Biochemist: The target is an HPt domain-containing protein from Bacteriovoracales: MGKIIDHAQLNEAVDNDQDVIDVIAQTYLDTYEELYSALKNAYDEKAPDELSRAAHTLKGAISMFFNEALANELQKLEIEAKEGKIRIEASDIEQIKDTLDMLATELKELISDN

The starting design is a 91-residue minibinder: MKSPLEIIFNILKDNFPGYFQSYLIAAKASEKDPEAIAEEILEELEEVLSGEFSDEEAKEILREILKEPLGLEDPDALLFMVNILLNLRKQ

Backbone model:
């Protein structure tokens, strides 16, 4: 597939260092479900400050792979939540999870080819 | 500057700007060169990565080293940043 990751930008950012790619990919795989759970819990509790922090952290973790659409969606959520506004809907939160799972699949394939 | 640790540190700085804003503010307030502060942080991180610490000891030390530059006790950000460094340590 390779549709979630921008491979050209990723390789440029890490100076083609495969060990660094393996570290950042494995770290995403180790942590993304906990990062998502923080986002989901903050949304369910209608806690804007927690939601903003969770969105910022998740945005940072996925931005290492240069997916602009997801990063921009999380940035909008972060900014709105910092202003005390929760405009995102439950279906959008679930869609974020689907995208994170797709990224996880792509990263597992990236690591396992070595 | 091209070590795997230096590359990862720059990735964190570029992708987590909200946390590293506190770092830049602290650098200005202390009249220190931001690059010199970054070198001090990198030296501390490298000692943990090469040191003979248990995983739990390394985790705790990394939290302390990162806490001051971030200015926050955000558990999610610390989770991610500590884990990326622990994975690098395992290399």
């Amino acid at each position: 597939m390779g549709k979630i990751i921008d491979h050209a930008q990723l390789n440029e950012a890490v100076d083609n260092d495969q060990d660094v790619i393996d570290v950042i990919a494995q770290t995403y795989l180790d942590t993304y479900e906990e990062l998502y759970s923080a986002l989901k819990n903050a949304y369910d509790e209608k806690a804007p400050d927690e939601l903003s922090r969770a969105a910022h952290t998740l945005k940072g973790a996925i931005s290492m792979f240069f997916n602009e659409a997801l990063a921009n969606e999380l940035q909008k959520l972060e900014i709105e939540a910092k202003e005390g506004k929760i405009r995102i809907e439950a279906s959008d939160i679930e869609q974020i999870k689907d995208t994170l799972d797709m990224l996880a699949t792509e990263l597992k394939e990236l690591i396992s080819d070595n | 500057m091209k070590s795997p640790l230096e590359i990862i540190f720059n990735i964190l700085k570029d992708n987590f700007p909200g946390y590293f804003q506190s770092y830049l503010i602290a650098a200005k307030a202390s009249e220190k060169d931001p690059e010199a502060i970054a070198e001090e942080i990198l030296e501390e991180l490298e000692e943990v990565l090469s040191g003979e610490f248990s995983d739990e000891e390394a985790k705790e030390i990394l939290r302390e080293i990162l806490k001051e530059p971030l200015g926050l006790e955000d558990p999610d950000a610390l989770l991610f940043m500590v884990n990326i460094l622990l994975n690098l340590r395992k290399q």

Where do they meet?

Structural biologist: On a mostly helical face of the target. The binder's first helix covers target Val14, Val20, Val23 and Met64, binder residues 16 to 19 lie along target His56, Thr57 and Gly60, and its fifth helix crosses target Thr27 and Thr31. All structures and binding effects here come from computation rather than measurement.

Biochemist: What does phenylalanine in place of the binder's Tyr19 do?

Structural biologist: Predicted stability is essentially unchanged. Tyrosine rests against target His56 and hydrogen-bonds to Thr57, while phenylalanine, lacking the hydroxyl, keeps no steady contact. That bond seems dispensable, but the starting design remains the current lead.

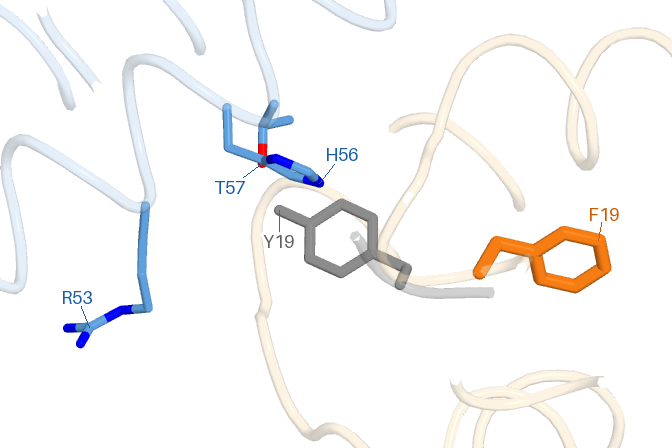
Phenylalanine in place of Tyr19 near target His56 and Thr57, with the old side chain gray, the new orange and target residues blue. Here and below, any dashes link polar atoms that lie close in one sampled model; the discussion ignores those that don't recur across predictions.

Biochemist: And lysine in place of binder Asp76?

Structural biologist: That is predicted to destabilize the complex. Aspartate only grazes the target, whereas lysine forms a salt bridge with target Glu34 and meets Ala38. Elsewhere, though, the hydrogen bonds to target Thr57 and Asp30 disappear, perhaps outweighing the gains.

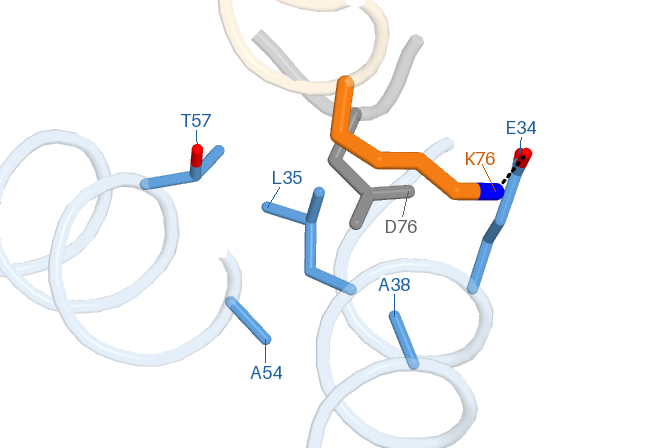
Lysine in place of Asp76, by target Glu34, Leu35 and Ala38.

Biochemist: What about threonine in place of binder Phe16, with valine in place of Leu79?

Structural biologist: The pair is predicted to destabilize the complex greatly, leaving no reliable binding arrangement. Phe16 lies over target Thr57 and Gly60, while Leu79 only brushes Glu34. Losing the ring is a plausible cause, but neither change is isolated.

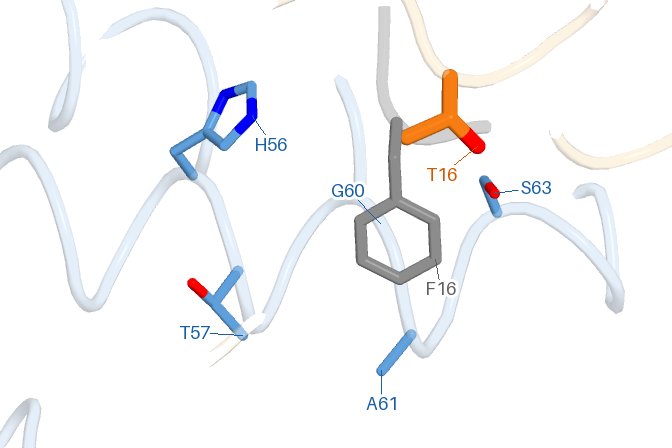
Threonine in place of Phe16, by target Thr57 and Gly60.

Biochemist: Suppose the binder has aspartate in place of Asn15 and methionine in place of Phe16?

Structural biologist: Strong destabilization is predicted, and the binder's placement becomes uncertain. Asn15 sits against target Gly60, Ser63 and Met64. Burying a charge there could be costly, as could trading a flat ring for a flexible chain.

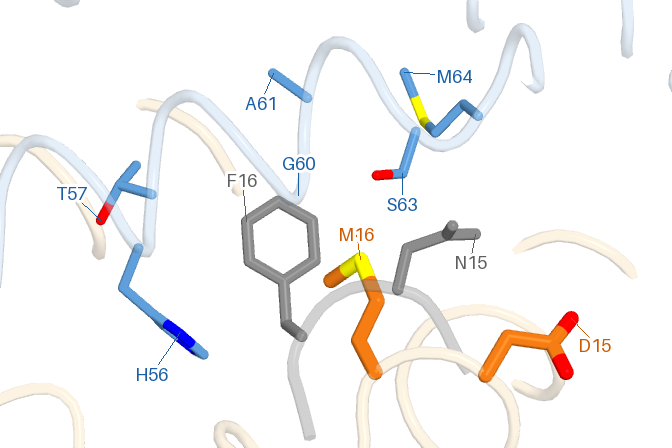
Aspartate and methionine in place of Asn15 and Phe16, overlaid on the earlier pose by target Gly60 and Met64.

Biochemist: How about lysine in place of binder Asp74, plus serine in place of Gln91?

Structural biologist: Together they are predicted to destabilize the complex severely, with no dependable pose. Asp74 skirts target Arg53, which might repel a lysine, and serine may be too short to reach target Val23 as Gln91 does.

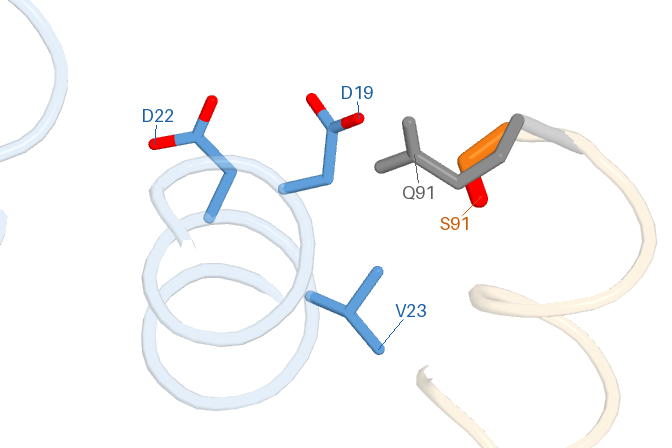
Serine in place of Gln91, by target Asp19 and Val23.

Biochemist: And tyrosine in place of binder Phe16, with valine in place of Leu79?

Structural biologist: Again the prediction is a large destabilization, without a trustworthy pose. The added hydroxyl may not fit by target Thr57 and Gly60, but Val79 is shared with the threonine variant and could explain both results.

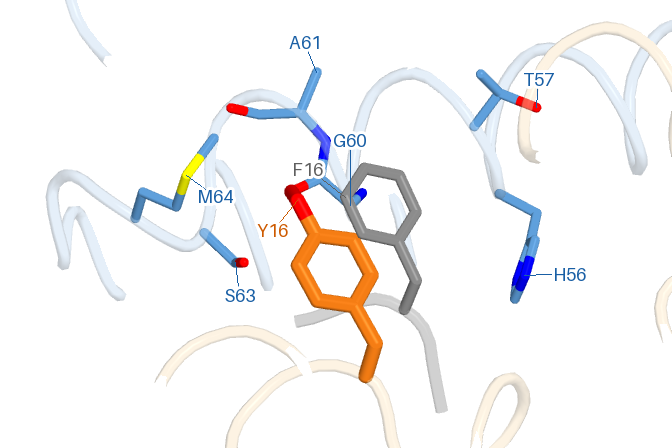
Tyrosine in place of Phe16, by target Thr57 and Gly60.

Biochemist: What comes of threonine in place of binder Asn83?

Structural biologist: It is predicted to stabilize the complex. Asparagine contacts target Thr31, and threonine adds Thr27. Its methyl-bearing branch probably fits the nonpolar parts of those threonines better. This becomes the current lead.

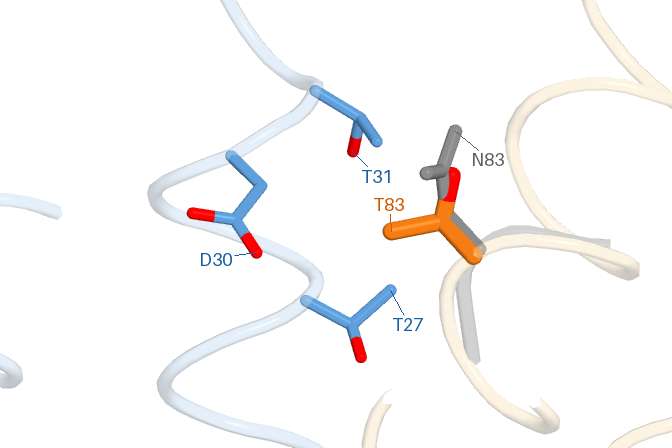
Threonine in place of Asn83, by target Thr27 and Thr31.

Biochemist: On that background, aspartate in place of binder Asn87?

Structural biologist: This step is predicted to destabilize the complex. Asparagine hydrogen-bonds to target Thr27 and Asp30. Aspartate still bonds to Thr27, but brings a negative charge beside Asp30, likely turning attraction into repulsion.

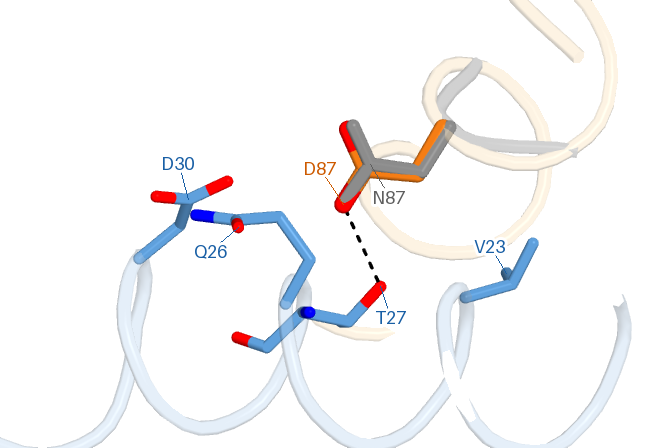
Aspartate in place of Asn87, by target Thr27 and Asp30.

Biochemist: What of valine in place of binder Tyr19, with asparagine in place of Asp76?

Structural biologist: They are predicted to destabilize the complex substantially. Asn76 keeps target Leu35 and adds Thr57, but valine loses tyrosine's contacts, and binder Pro17 leaves target His56. Since phenylalanine is tolerated, the ring may matter, though the pairing leaves that open.

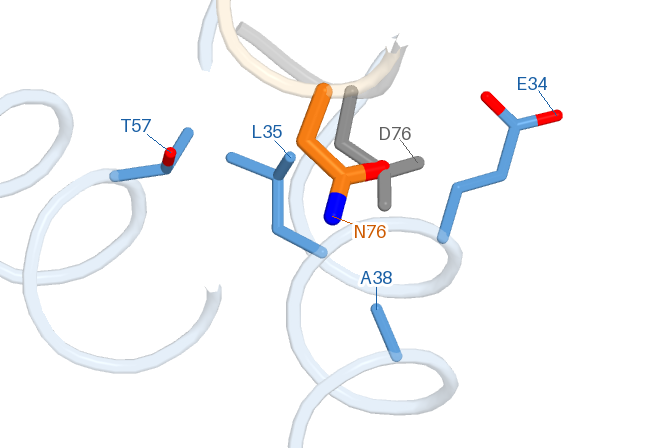
Asparagine in place of Asp76, by target Leu35 and Thr57.

Biochemist: And alanine in place of binder Leu88?

Structural biologist: A less stable complex is predicted. Leucine covers target Val23, which alanine scarcely reaches, and binder Ile8 loses target Val20. This greasy patch apparently needs the bulk.

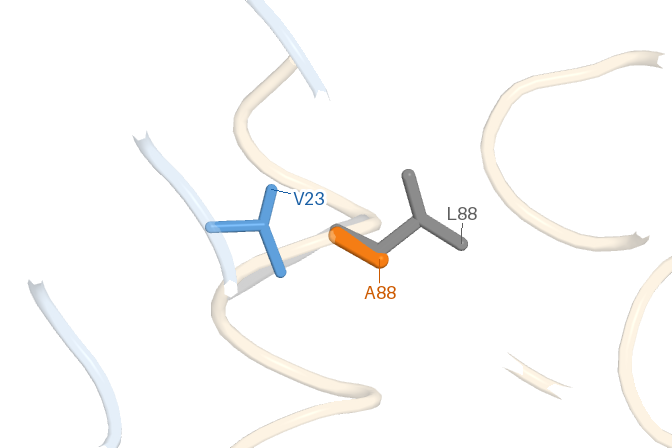
Alanine in place of Leu88, by target Val23.

Biochemist: What about glycine in place of the binder's own Ala38, with asparagine in place of Asp76?

Structural biologist: The combination is predicted to destabilize the complex sharply, and no convincing pose emerges. Binder Asp76 touches target Leu35, while binder Ala38 has no steady target contact. Glycine might loosen the binder's third helix, but its effect is not isolated.

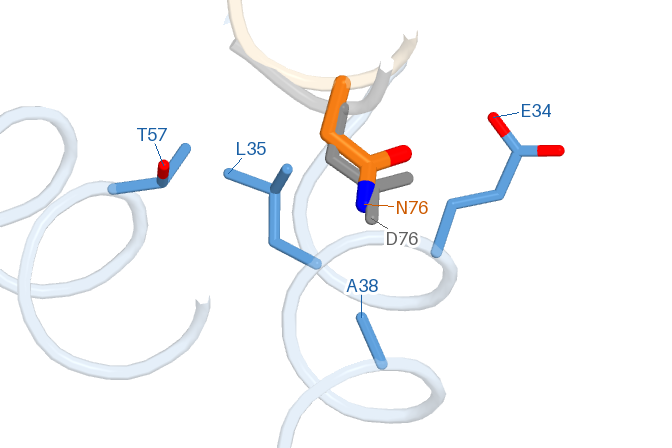
Asparagine in place of Asp76, overlaid on the earlier pose by target Leu35.

Biochemist: And glycine in place of binder Glu31?

Structural biologist: Predicted stability hardly moves. Neither residue engages the target from this loop, and the current lead stays.

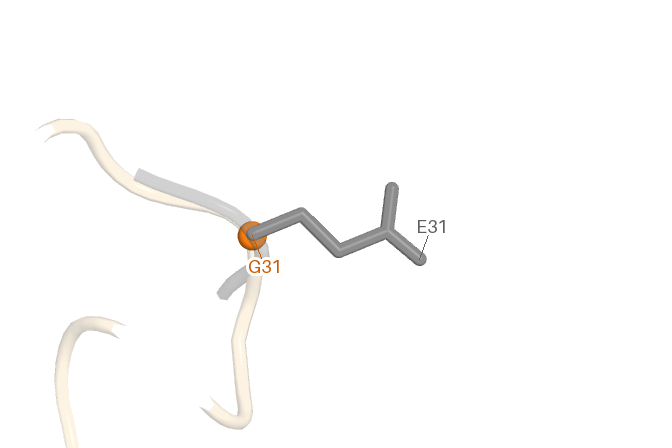
Glycine in place of Glu31, with no target residue close enough to draw.

Biochemist: How does leucine in place of binder Ile11 fare, with asparagine in place of Asp76?

Structural biologist: These changes are predicted to stabilize the complex, and both enter the current lead. Isoleucine leans on target Met64, whereas leucine lightly touches a wider hydrophobic patch including Val14, Val20 and Ile24. Binder Ile84 now reaches Met64, and Asn76 stays against target Leu35. Repacking may help, but neither change can take sole credit.

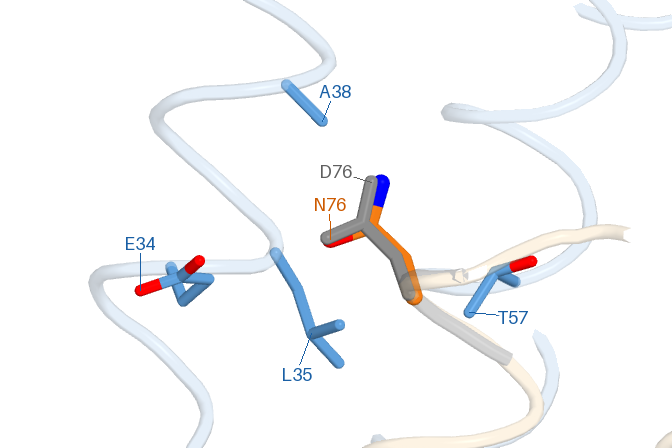
Asparagine in place of Asp76, by target Glu34 and Leu35.

Biochemist: From there, serine in place of binder Asp33?

Structural biologist: It is predicted to destabilize the complex greatly. Neither residue holds a steady target contact, though binder Ile84 loses target Met64. The contacts do not explain so large an effect.

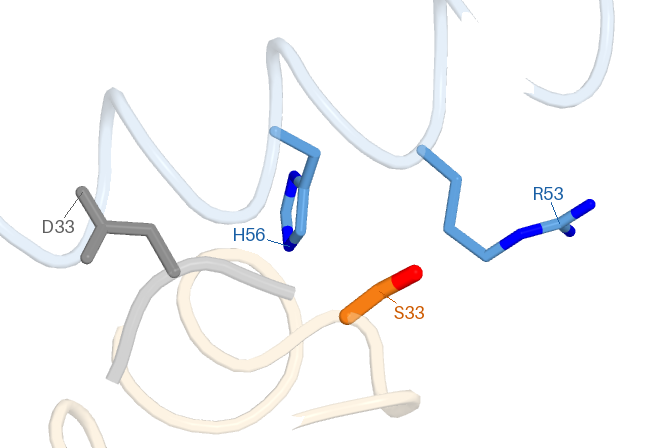
Serine in place of Asp33 near target Arg53 and His56, with the old binder overlaid on the new pose.

Biochemist: And glutamine in place of binder Glu39?

Structural biologist: No real difference is predicted. This third-helix position stays clear of the target with or without its charge, and the change is not kept.

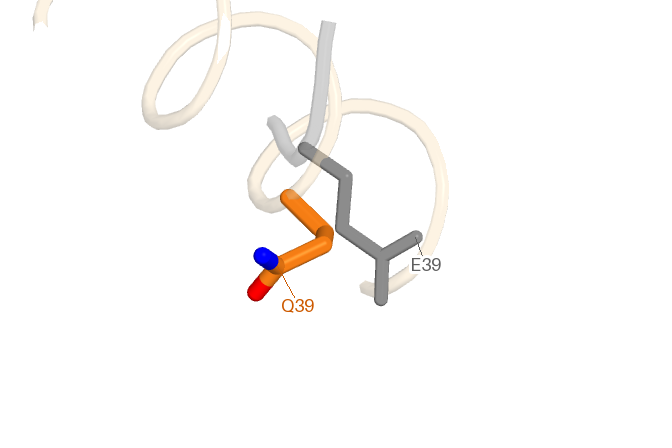
Glutamine in place of Glu39, with no target residue close enough to draw.

Biochemist: What does glutamate in place of binder Asp74 do?

Structural biologist: Despite the conserved charge, it is predicted to destabilize the complex severely. Aspartate's faint contacts with target Arg53 and Thr57 vanish, which seems too little to explain it. The shorter side chain may help shape this loop.

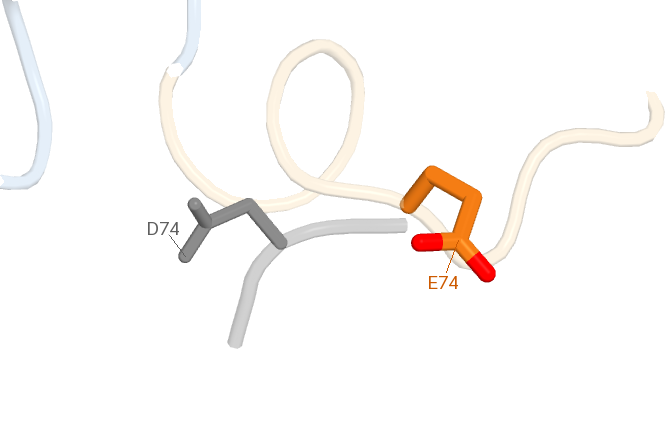
Glutamate in place of Asp74, with the old binder overlaid on the new pose and no target residue close enough to draw.

Biochemist: And methionine in place of binder Asn76?

Structural biologist: The complex is predicted to be about as stable as before. Methionine extends the contact from target Leu35 to Glu34 and Ala38 without evident benefit, so asparagine stays.

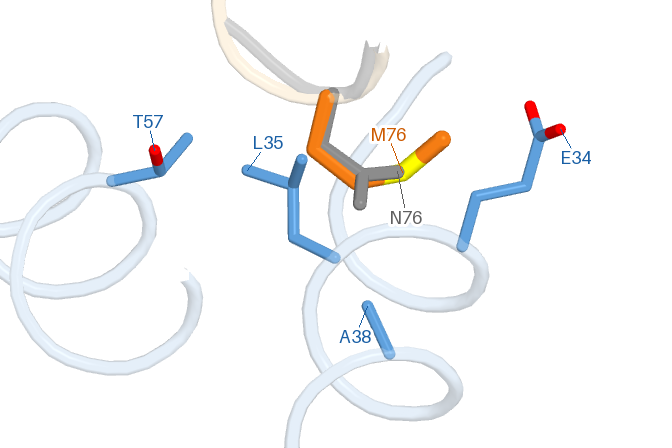
Methionine in place of Asn76, by target Glu34, Leu35 and Ala38.

Biochemist: What about isoleucine in place of binder Phe16, with glutamate in place of Gln91?

Structural biologist: Heavy destabilization is predicted, with no settled pose. Isoleucine removes the ring over target Thr57 and Gly60. In the current lead, Gln91 touches target Val23 and hydrogen-bonds to the backbone of Asp19, whose charge could repel glutamate. Either change might be responsible.

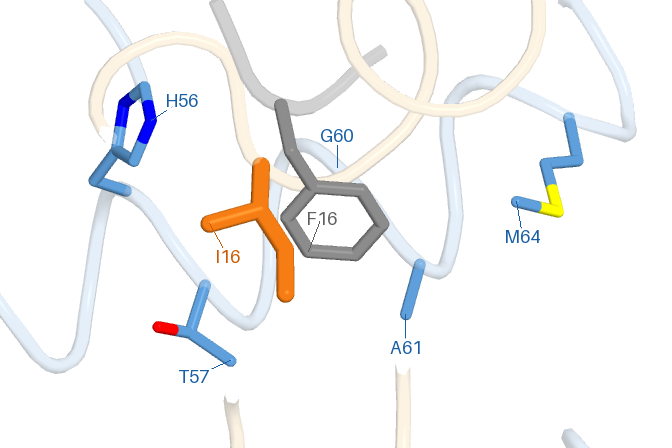
Isoleucine in place of Phe16, overlaid on the earlier pose by target Thr57 and Gly60.

Biochemist: Which design comes out best overall?

Structural biologist: The one with leucine in place of Ile11, asparagine in place of Asp76 and threonine in place of Asn83. It is predicted to form a more stable complex than the starting design, with a confidently modelled interface: MKSPLEIIFNLLKDNFPGYFQSYLIAAKASEKDPEAIAEEILEELEEVLSGEFSDEEAKEILREILKEPLGLEDPNALLFMVTILLNLRKQ

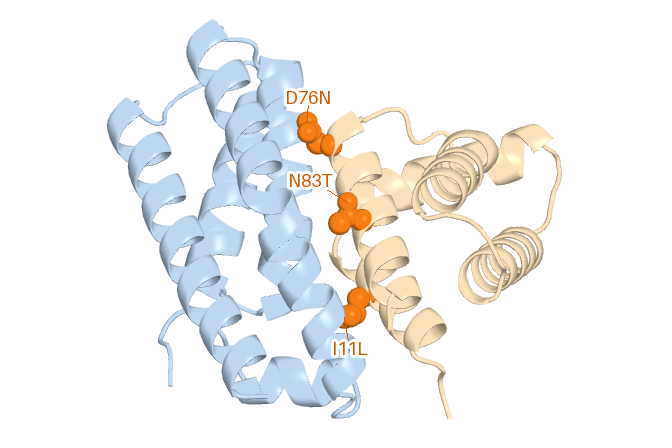
The final complex, with the target pale blue, the binder pale orange and the changed side chains as orange spheres.

Biochemist: So what does this target want from a binder?

Structural biologist: The predictions favor hydrophobic cover for target Val14, Val20, Val23, Ile24 and Met64, supplied by binder Ile7, Ile8, Phe80, Ile84 and a full-sized Leu88. They favor threonine at binder position 83, against target Thr27 and Thr31, and neutral Asn87 beside target Asp30. Leu11 and Asn76 are favored as a pair, with methionine equally acceptable at 76.

Along target His56, Thr57 and Gly60, they support keeping binder Asn15, Phe16, the backbone hydrogen bond from Gly18 and an aromatic ring at 19. Binder Leu79 and Gln91 also look worth keeping, although the evidence for positions 15, 16, 79 and 91, and for that ring, comes from paired changes.

In the binder, they disfavor aspartate at 87, alanine at 88 and lysine at 76, despite its salt bridge. They also warn against disturbing binder Asp33 and Asp74, which appear to matter with little or no target contact.